# A nanobody against a Kairosalinivirus tail assembly chaperone

Target, the tail assembly chaperone (possibly one domain of it): MADYEIQGYEFNLVPRTKANIDSVQSIIEDNEEKRRKMIQFVQDLAEDKDDPTDLDTDEAEAKAKEELGYAEVMNQWELRRAIFKEALSGPTDQLDMEQVTWDQLEEVRTDFLPPSMRYLDVLDAS

Starting nanobody, numbered sequentially along the chain: EVQLVESGGGLVQAGGSLRLSCVASGISNNFFFLAWYRQPPGNERDWVATIIGQKPYYADSVKGRFTVSRDNAKNTLYLQMNSLEPEDTATYYCWDIRNKIWGQGTLVTVSS

In silico complex, binder last:
């Protein structure tokens, strides 16, 4: 019996071996590292301003990507979709990802990852 | 859709304190940036405070009296306002710097 049926296709969780958990965890950790570096770059630009909201955050992000030399920081949907595709065995390339719901993405993520590894909304606290 | 809802405004006497909250829903970014603005009656919106990552920033007029902070678990931005003065009377707005989204505002009235 498949673990999930989505858009008429059957899927199973990949086995929760150390290697498979590490593969999913590396997606999260790599994205968090990019996010932290992006935030630090923006903070450095803001230190020369009387009003940090004068920063064009899209321009600052573009400069940061150029200077840091790496791909886009994934948003919460993109990150969850990447985890979803990595955590499932089955034809994920057949899915219309725009029709995969937030709840479906979250179900797979929480079914696969141990509770201590589920925190994805990493916003720096003051 | 990202939405911002402010709360905690009210009437307070000079010297008093209020704590404002801005609850963000529909968050889609890992590094969104939030700010507090205020609009005194009949005037333009003025920047008050911003938090970027862990680092707070303040307008000179509120330094030492106001504190901005964030609770990531609740997706909430706070503004603790102490030693309030009549010139702090304004509608206070939360602003998402990246997505260019305003909240509805919460009114703070400081009576002398």
């Amino acid at each position: 019996m498949a673990d999930y049926e989505i858009q008429g296709y059957e899927f199973n969780l990949v086995p929760r071996t150390k290697a498979n958990i590490d593969s999913v965890q590396s997606i999260i950790e790599d994205n968090e590292e990019k996010r932290r570096k992006m935030i630090q770059f923006v903070q450095d630009l803001a230190e020369d301003k009387d009003d940090p909201t004068d920063l064009d955050t899209d321009e600052a992000e573009a400069k940061a990507k150029e200077e840091l030399g790496y791909a886009e920081v994934m948003n919460q949907w993109e990150l969850r979709r990447a985890i979803f595709k990595e955590a499932l065995s089955g034809p994920t390339d057949q899915l219309d990802m725009e029709q995969v719901t937030w709840d479906q993405l979250e179900e797979v993520r929480t079914d696969f990852l141990p509770p201590s590894m589920r925190y994805l909304d990493v916003l720096d606290a003051s | 859709e990202v939405q911002l809802v402010e709360s905690g405004g009210g009437l307070v006497q000079a010297g008093g304190s209020l704590r404002l909250s801005c609850v963000a829903s529909g968050i889609s970014n890992n590094f969104f940036f939030l700010a507090w603005y205020r609009q005194p009656p009949g005037n333009e919106r003025d920047w008050v405070a911003t938090i970027i990552g862990q680092k707070p920033y303040y307008a000179d007029s509120v330094k030492g009296r106001f504190t901005v902070s964030r609770d990531n678990a609740k997706n909430t931005l706070y503004l603790q306002m102490n030693s309030l003065e009549p010139e702090d009377t304004a509608t206070y707005y939360c602003w998402d710097i990246r997505n260019k989204i305003w909240g509805q505002g919460t009114l703070v009235t400081v009576s002398s």

All structures and binding outcomes here were computed, not measured.

## The three binding loops

Trial 1 examined F33I/I97N, which was predicted to enhance binding and became the incumbent. In CDR1, Ile33 kept the phenylalanine's contact with target Val42 but not with Thr57. In CDR3, Asn97 traded packing on target Thr53 for a hydrogen bond to Thr57, whose hydroxyl suits an amide. The two contributions could not be separated.

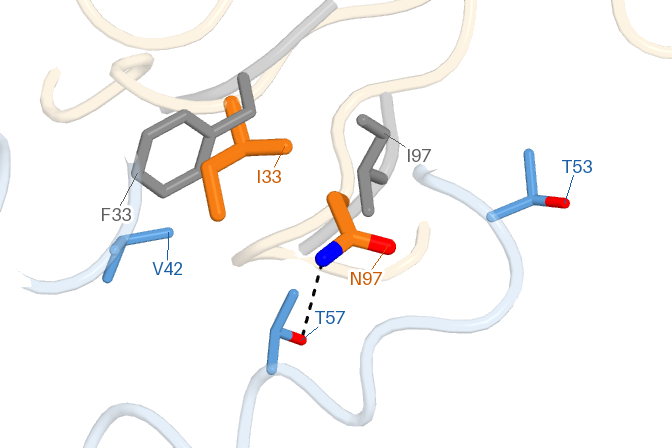
F33I/I97N near target Val42, Thr53 and Thr57, with old side chains gray, new ones orange and target residues blue. The close-ups each come from a single predicted structure, whose polar contacts are dashed; the text counts only contacts that most of the models share.

Trial 2 made I52L in CDR2, for a predicted loss in complex formation. Like isoleucine, leucine rested against target Val42 and Gln43 and hydrogen-bonded to Gln43 through its backbone. The contacts did not explain the loss, though the shifted branch point may have fitted less well.

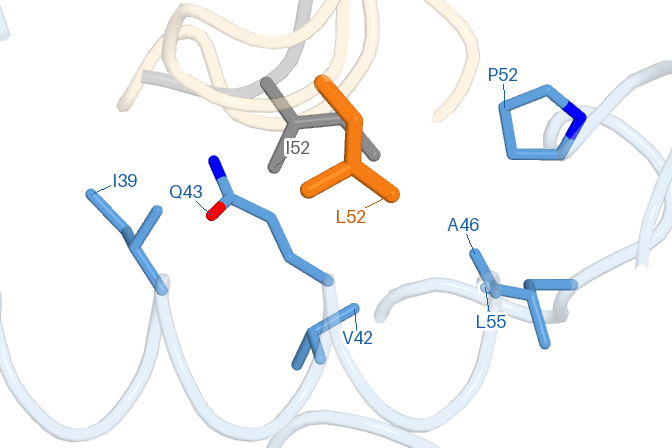
I52L beside target Val42 and Gln43.

In trial 3, N29S/F31I was expected to raise affinity, and both changes were kept. Neither CDR1 position had held a steady contact in the incumbent. Ser29 still had none, but Ile31 lay against target Met38, Ile39, Val42 and Glu61. Covering this largely hydrophobic helical surface probably helped, although F31I was never tried alone.

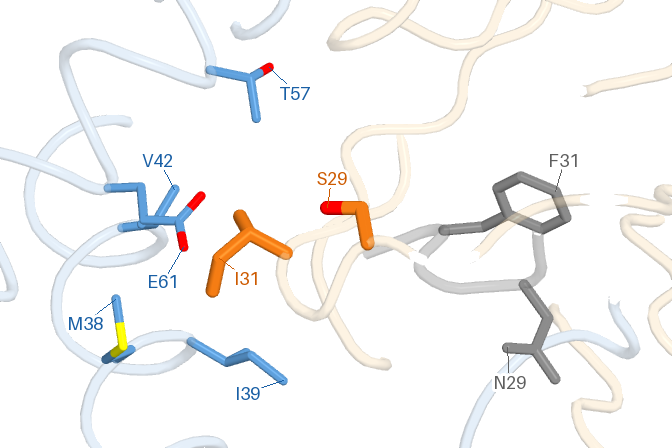
N29S/F31I near target Met38, Ile39, Val42 and Glu61, with the old binder laid onto the new pose.

## The CDR1 and CDR2 surfaces

Trial 4 tested S28F/Y57M, and predicted binding was diminished. Binder Ser28 had grazed target Asn75 and Gln76, while Phe28 found no steady partner. In CDR2, Met57 retained the packing on target Ala46 and Pro52 but gave up tyrosine's ring and its hydrogen bond to the Gln43 backbone.

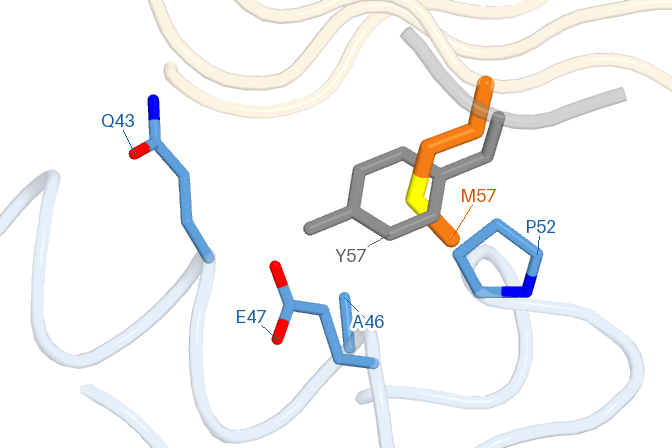
Y57M near target Gln43, Ala46 and Pro52.

Trial 5, N30F/Y57V, brought a large predicted loss, and the complex could not be modelled with confidence. Binder Asn30 had touched target Arg35 and Val73 and hydrogen-bonded to the backbone of Val73 and Met74. A phenylalanine side chain cannot make those bonds, and valine has much less reach than tyrosine, so two anchors may have weakened together.

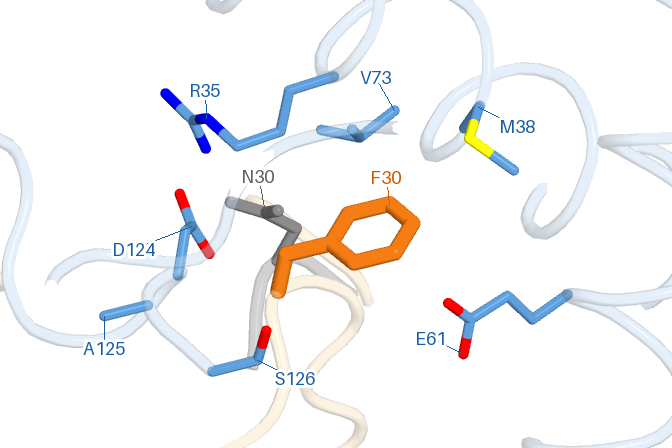
N30F near target Arg35 and Val73.

In trial 6, S28I/I52L was expected to lower affinity sharply. Both new residues roughly reproduced the old contacts, but three others disappeared: binder Trp47 against target Pro52, the salt bridge from binder Lys55 to Glu47, and the bond from binder Tyr57 to the Gln43 backbone. I52L alone had cost less, suggesting that Ile28 added to the penalty.

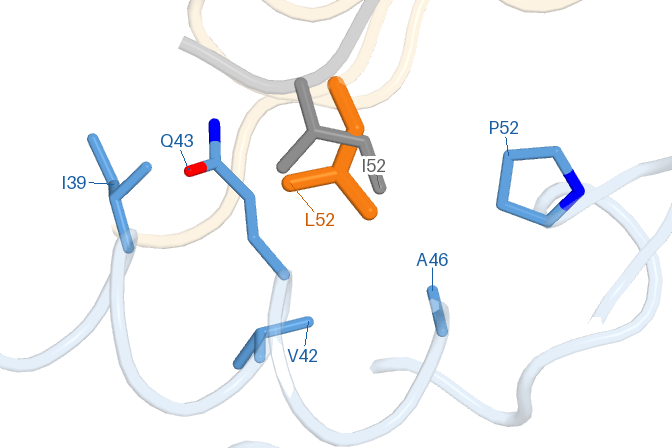
I52L among target Ile39, Val42, Gln43 and Ala46.

## CDR3 and the target helices

Trial 7 examined I52N/R98N, which greatly diminished predicted binding and left no reliable pose. Binder Arg98 had lain against target Thr57 and formed salt bridges with Asp58 and Glu61, which a short, neutral asparagine cannot replace. Asn52 also put a polar group where isoleucine had met target Val42. Either change could have been responsible.

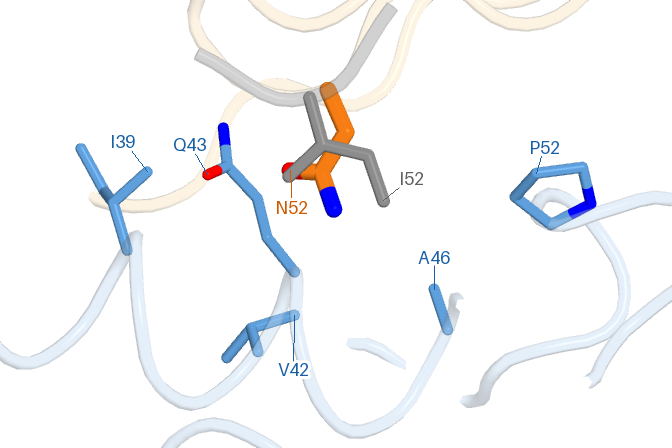
I52N near target Val42 and Gln43.

Trial 8 made S28T/N97H, for a predicted loss. Thr28 only brushed target Asp124 and Ala125, instead of Asn75 and Gln76. His97 kept asparagine's contact with target Thr53 and its hydrogen bond to the Leu55 backbone, but merely pressed against Thr57 where asparagine had bonded to it. The ring may have placed its polar atoms less well.

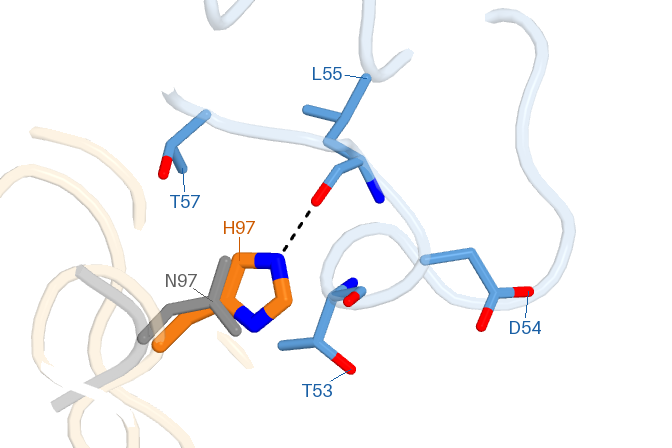
N97H beside target Thr53, Leu55 and Thr57.

In trial 9, G53F/N97Y was expected to lower affinity greatly, and no dependable pose emerged. Binder Gly53 had just reached target Ile39 and Gln43, while Asn97 had bonded to Leu55 and Thr57. Large rings may have crowded either site, and glycine's backbone freedom may have mattered to CDR2.

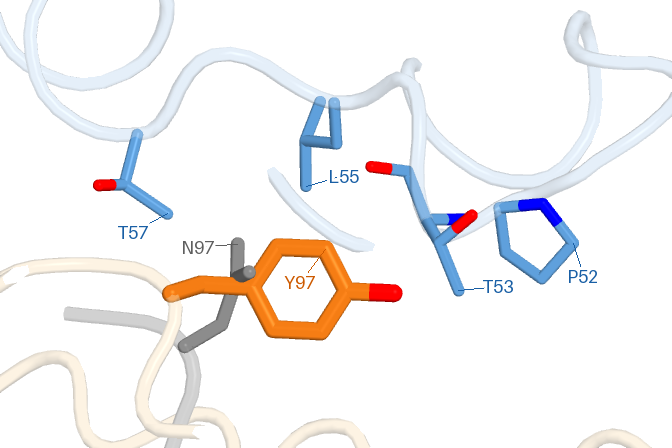
N97Y near target Thr53, Leu55 and Thr57.

## The target's 73–77 stretch and the Pro52 patch

Trial 10 tested N30F/I52L, and predicted binding was diminished. Phe30 lay along target Val73, Met74 and Asn75 without asparagine's hydrogen bonds. Leu52 kept its local contacts, but the same three contacts vanished as in trial 6. Since a pose survived here, N30F alone seemed unlikely to explain the collapse in trial 5.

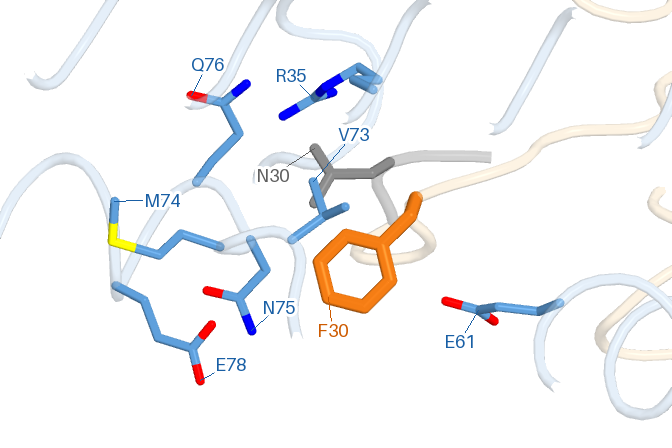
N30F beside target Val73, Met74 and Asn75.

Trial 11, S28T/Y57F, brought a predicted gain and became the incumbent. Where serine had made only glancing contact, Thr28 packed against target Trp77 and formed a backbone-to-backbone hydrogen bond with Gln76. Phe57 lost the bond to the target's Gln43 backbone but covered Glu47 as well as Ala46 and Pro52. Set beside the methionine and valine designs, this suggested that the ring mattered more than the hydroxyl. S28T had also appeared in a losing pair, so the credit remained uncertain.

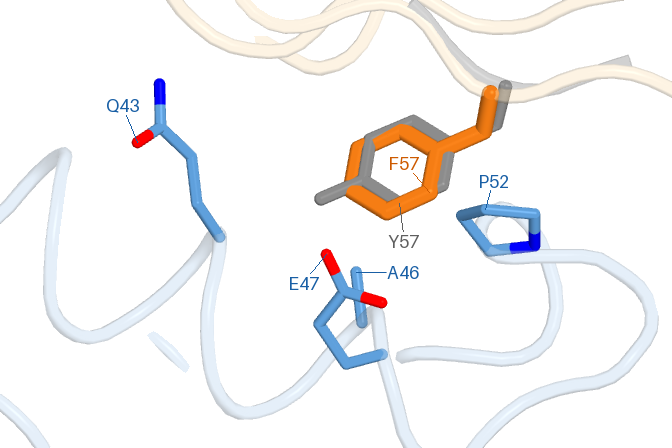
Y57F against target Ala46, Glu47 and Pro52.

## Around target Thr53 and Leu123

In trial 12, F32Y/N97L was expected to lower affinity steeply. In CDR1, Phe32 had rested on target Leu123, whereas Tyr32 had no steady contact. Leu97 touched target Thr53 and Thr57, but lost asparagine's hydrogen bonds to the Thr57 residue and to the Thr53 and Leu55 backbone. Similar size was apparently no substitute for the amide.

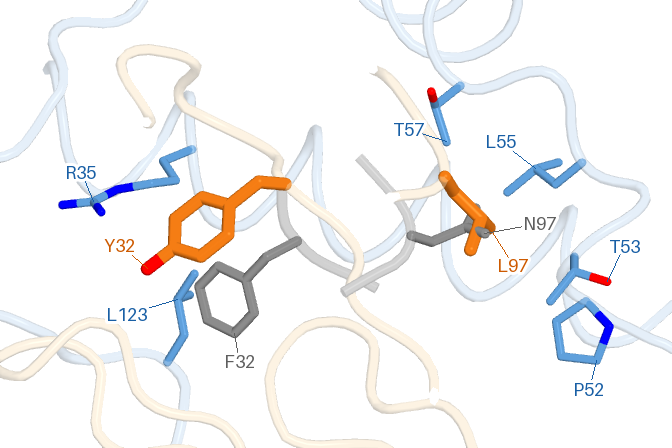
F32Y/N97L near target Thr53, Leu55, Thr57 and Leu123.

Trial 13 examined A35S, which diminished predicted binding. Binder Ala35 had lightly touched target Thr53, and serine made no steady contact. The pose shifted, with binder Asn30 losing target Arg35 and Met74, and Ile31 losing Met38. The added hydroxyl may have been awkward at this close-set position.

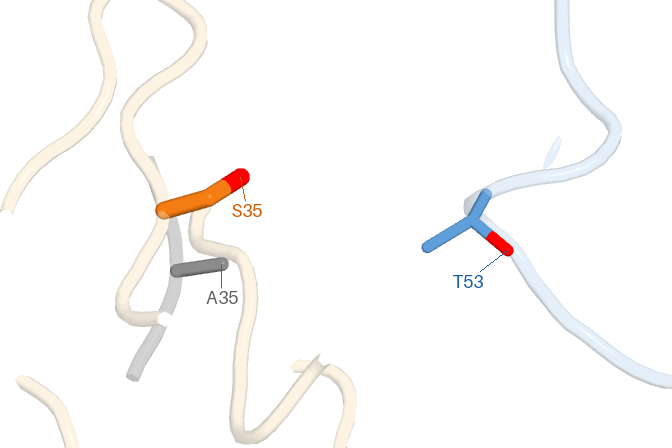
A35S near target Thr53.

Trial 14 made A35L, for a large predicted loss. Leucine did pack against target Thr53, but framework Tyr37 of the binder lost its hydrogen bonds to Asp51 and Thr53, and Ile33 lost target Thr57. The extra bulk probably displaced its neighbors. Together, the two variants suggested a site best left small and nonpolar.

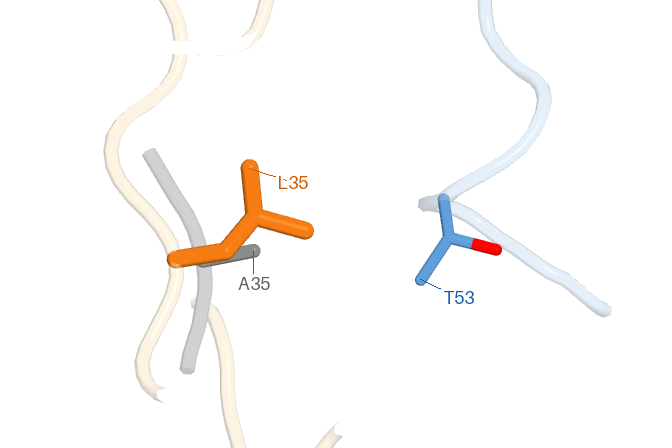
A35L near target Thr53.

In trial 15, K55E/N97P was expected to lower affinity substantially. Binder Lys55 had formed a salt bridge with target Glu47, and glutamate set two negative charges close together instead. Pro97 retained contact with target Thr53 but none of asparagine's hydrogen bonds. Both changes plausibly contributed.

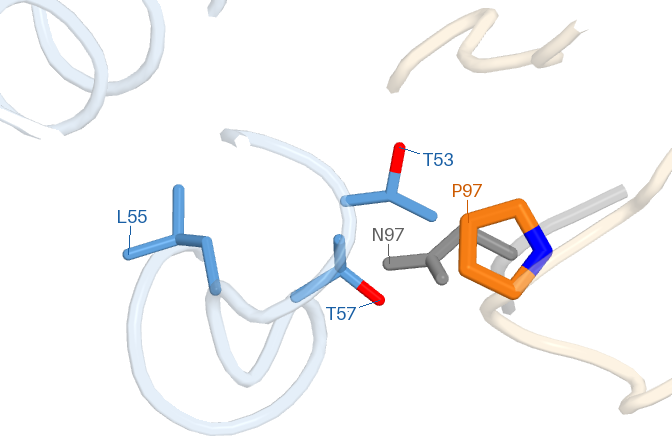
N97P beside target Thr53, Leu55 and Thr57.

Trial 16 tested F32I, which enhanced predicted binding and was carried forward. Isoleucine rested on target Leu123 as phenylalanine had, and the differences appeared in the binder's framework. Arg70 now reached Leu123, while Asn72 touched Val122 and hydrogen-bonded to the Asp121 backbone. The smaller side chain may have let the target's C-terminal tail settle closer.

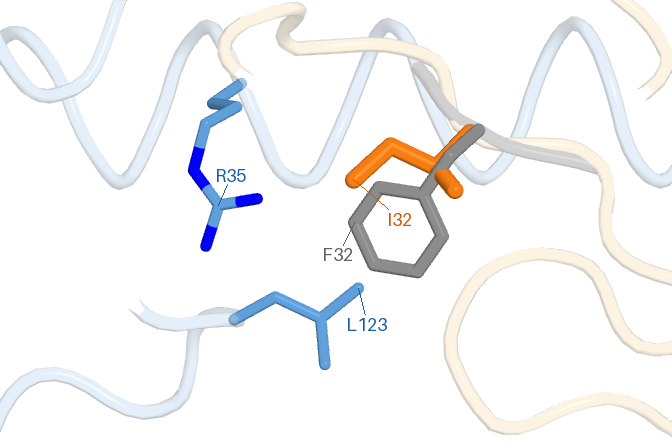
F32I near target Arg35 and Leu123.

## Binder positions 52 and 95

Trial 17, I52V/W95R, brought a large predicted loss. Val52 preserved isoleucine's contacts with target Val42 and Gln43. In CDR3, Trp95 had packed against target Thr53, but arginine found no steady partner, and binder residues 30, 31 and 33 each lost a contact. Replacing a broad ring with a flexible charge was a plausible cause, though valine's share was unknown.

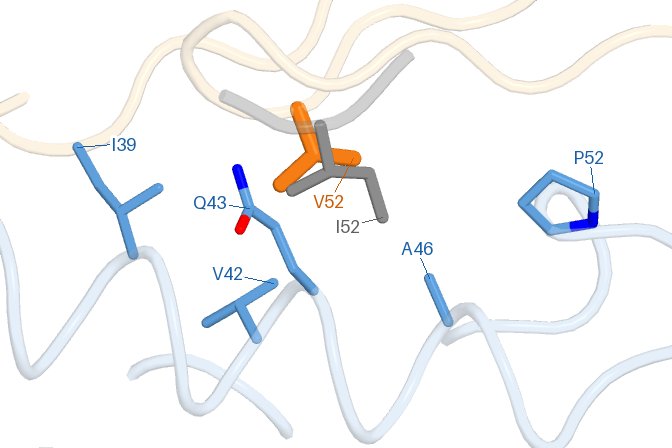
I52V beside target Val42 and Gln43.

## What this target wants from a binder

The best design came from trial 16 and carried S28T/N29S/F31I/F32I/F33I/Y57F/I97N. Its interface was modelled with confidence, and it was predicted to bind far better than the starting nanobody.

Final sequence: EVQLVESGGGLVQAGGSLRLSCVASGITSNIIILAWYRQPPGNERDWVATIIGQKPFYADSVKGRFTVSRDNAKNTLYLQMNSLEPEDTATYYCWDNRNKIWGQGTLVTVSS

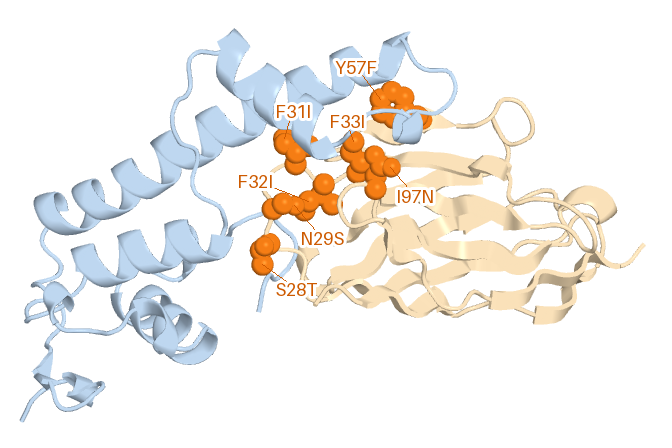
The final complex, with the target pale blue, the binder pale orange and the side chains that differ from the start as orange spheres.

The predictions favored compact, branched hydrophobic side chains across CDR1. Binder Ile31 covered target Met38, Ile39 and Val42, Ile32 met Leu123, and Ile33 met Leu55 and Thr57, with Thr28 against Trp77 nearby. In CDR2, they favored isoleucine at 52 against target Val42 and Gln43, and an aromatic ring at 57 over Ala46 and Pro52.

Polar partners suited the target's exposed backbone and threonines: binder Asn30 for Val73 and Met74, Asn97 for Thr53, Leu55 and Thr57, and Tyr37 for Asp51 and Thr53. Positive charges met its acidic residues, with binder Lys55 facing Glu47 and Arg98 facing Asp58 and Glu61. Binder Trp47 and Trp95 packed on the target's 50–53 stretch, and framework Asn72 and Asn75 held its tail.

The clearest things to avoid were leucine at binder position 52 and either a hydroxyl or added bulk at 35, since each was tested alone. Paired changes also argued, less directly, against replacing Asn30, Asn97 or Trp95, removing the positive charge at 55 or 98, and placing large hydrophobic side chains at 28 or 53.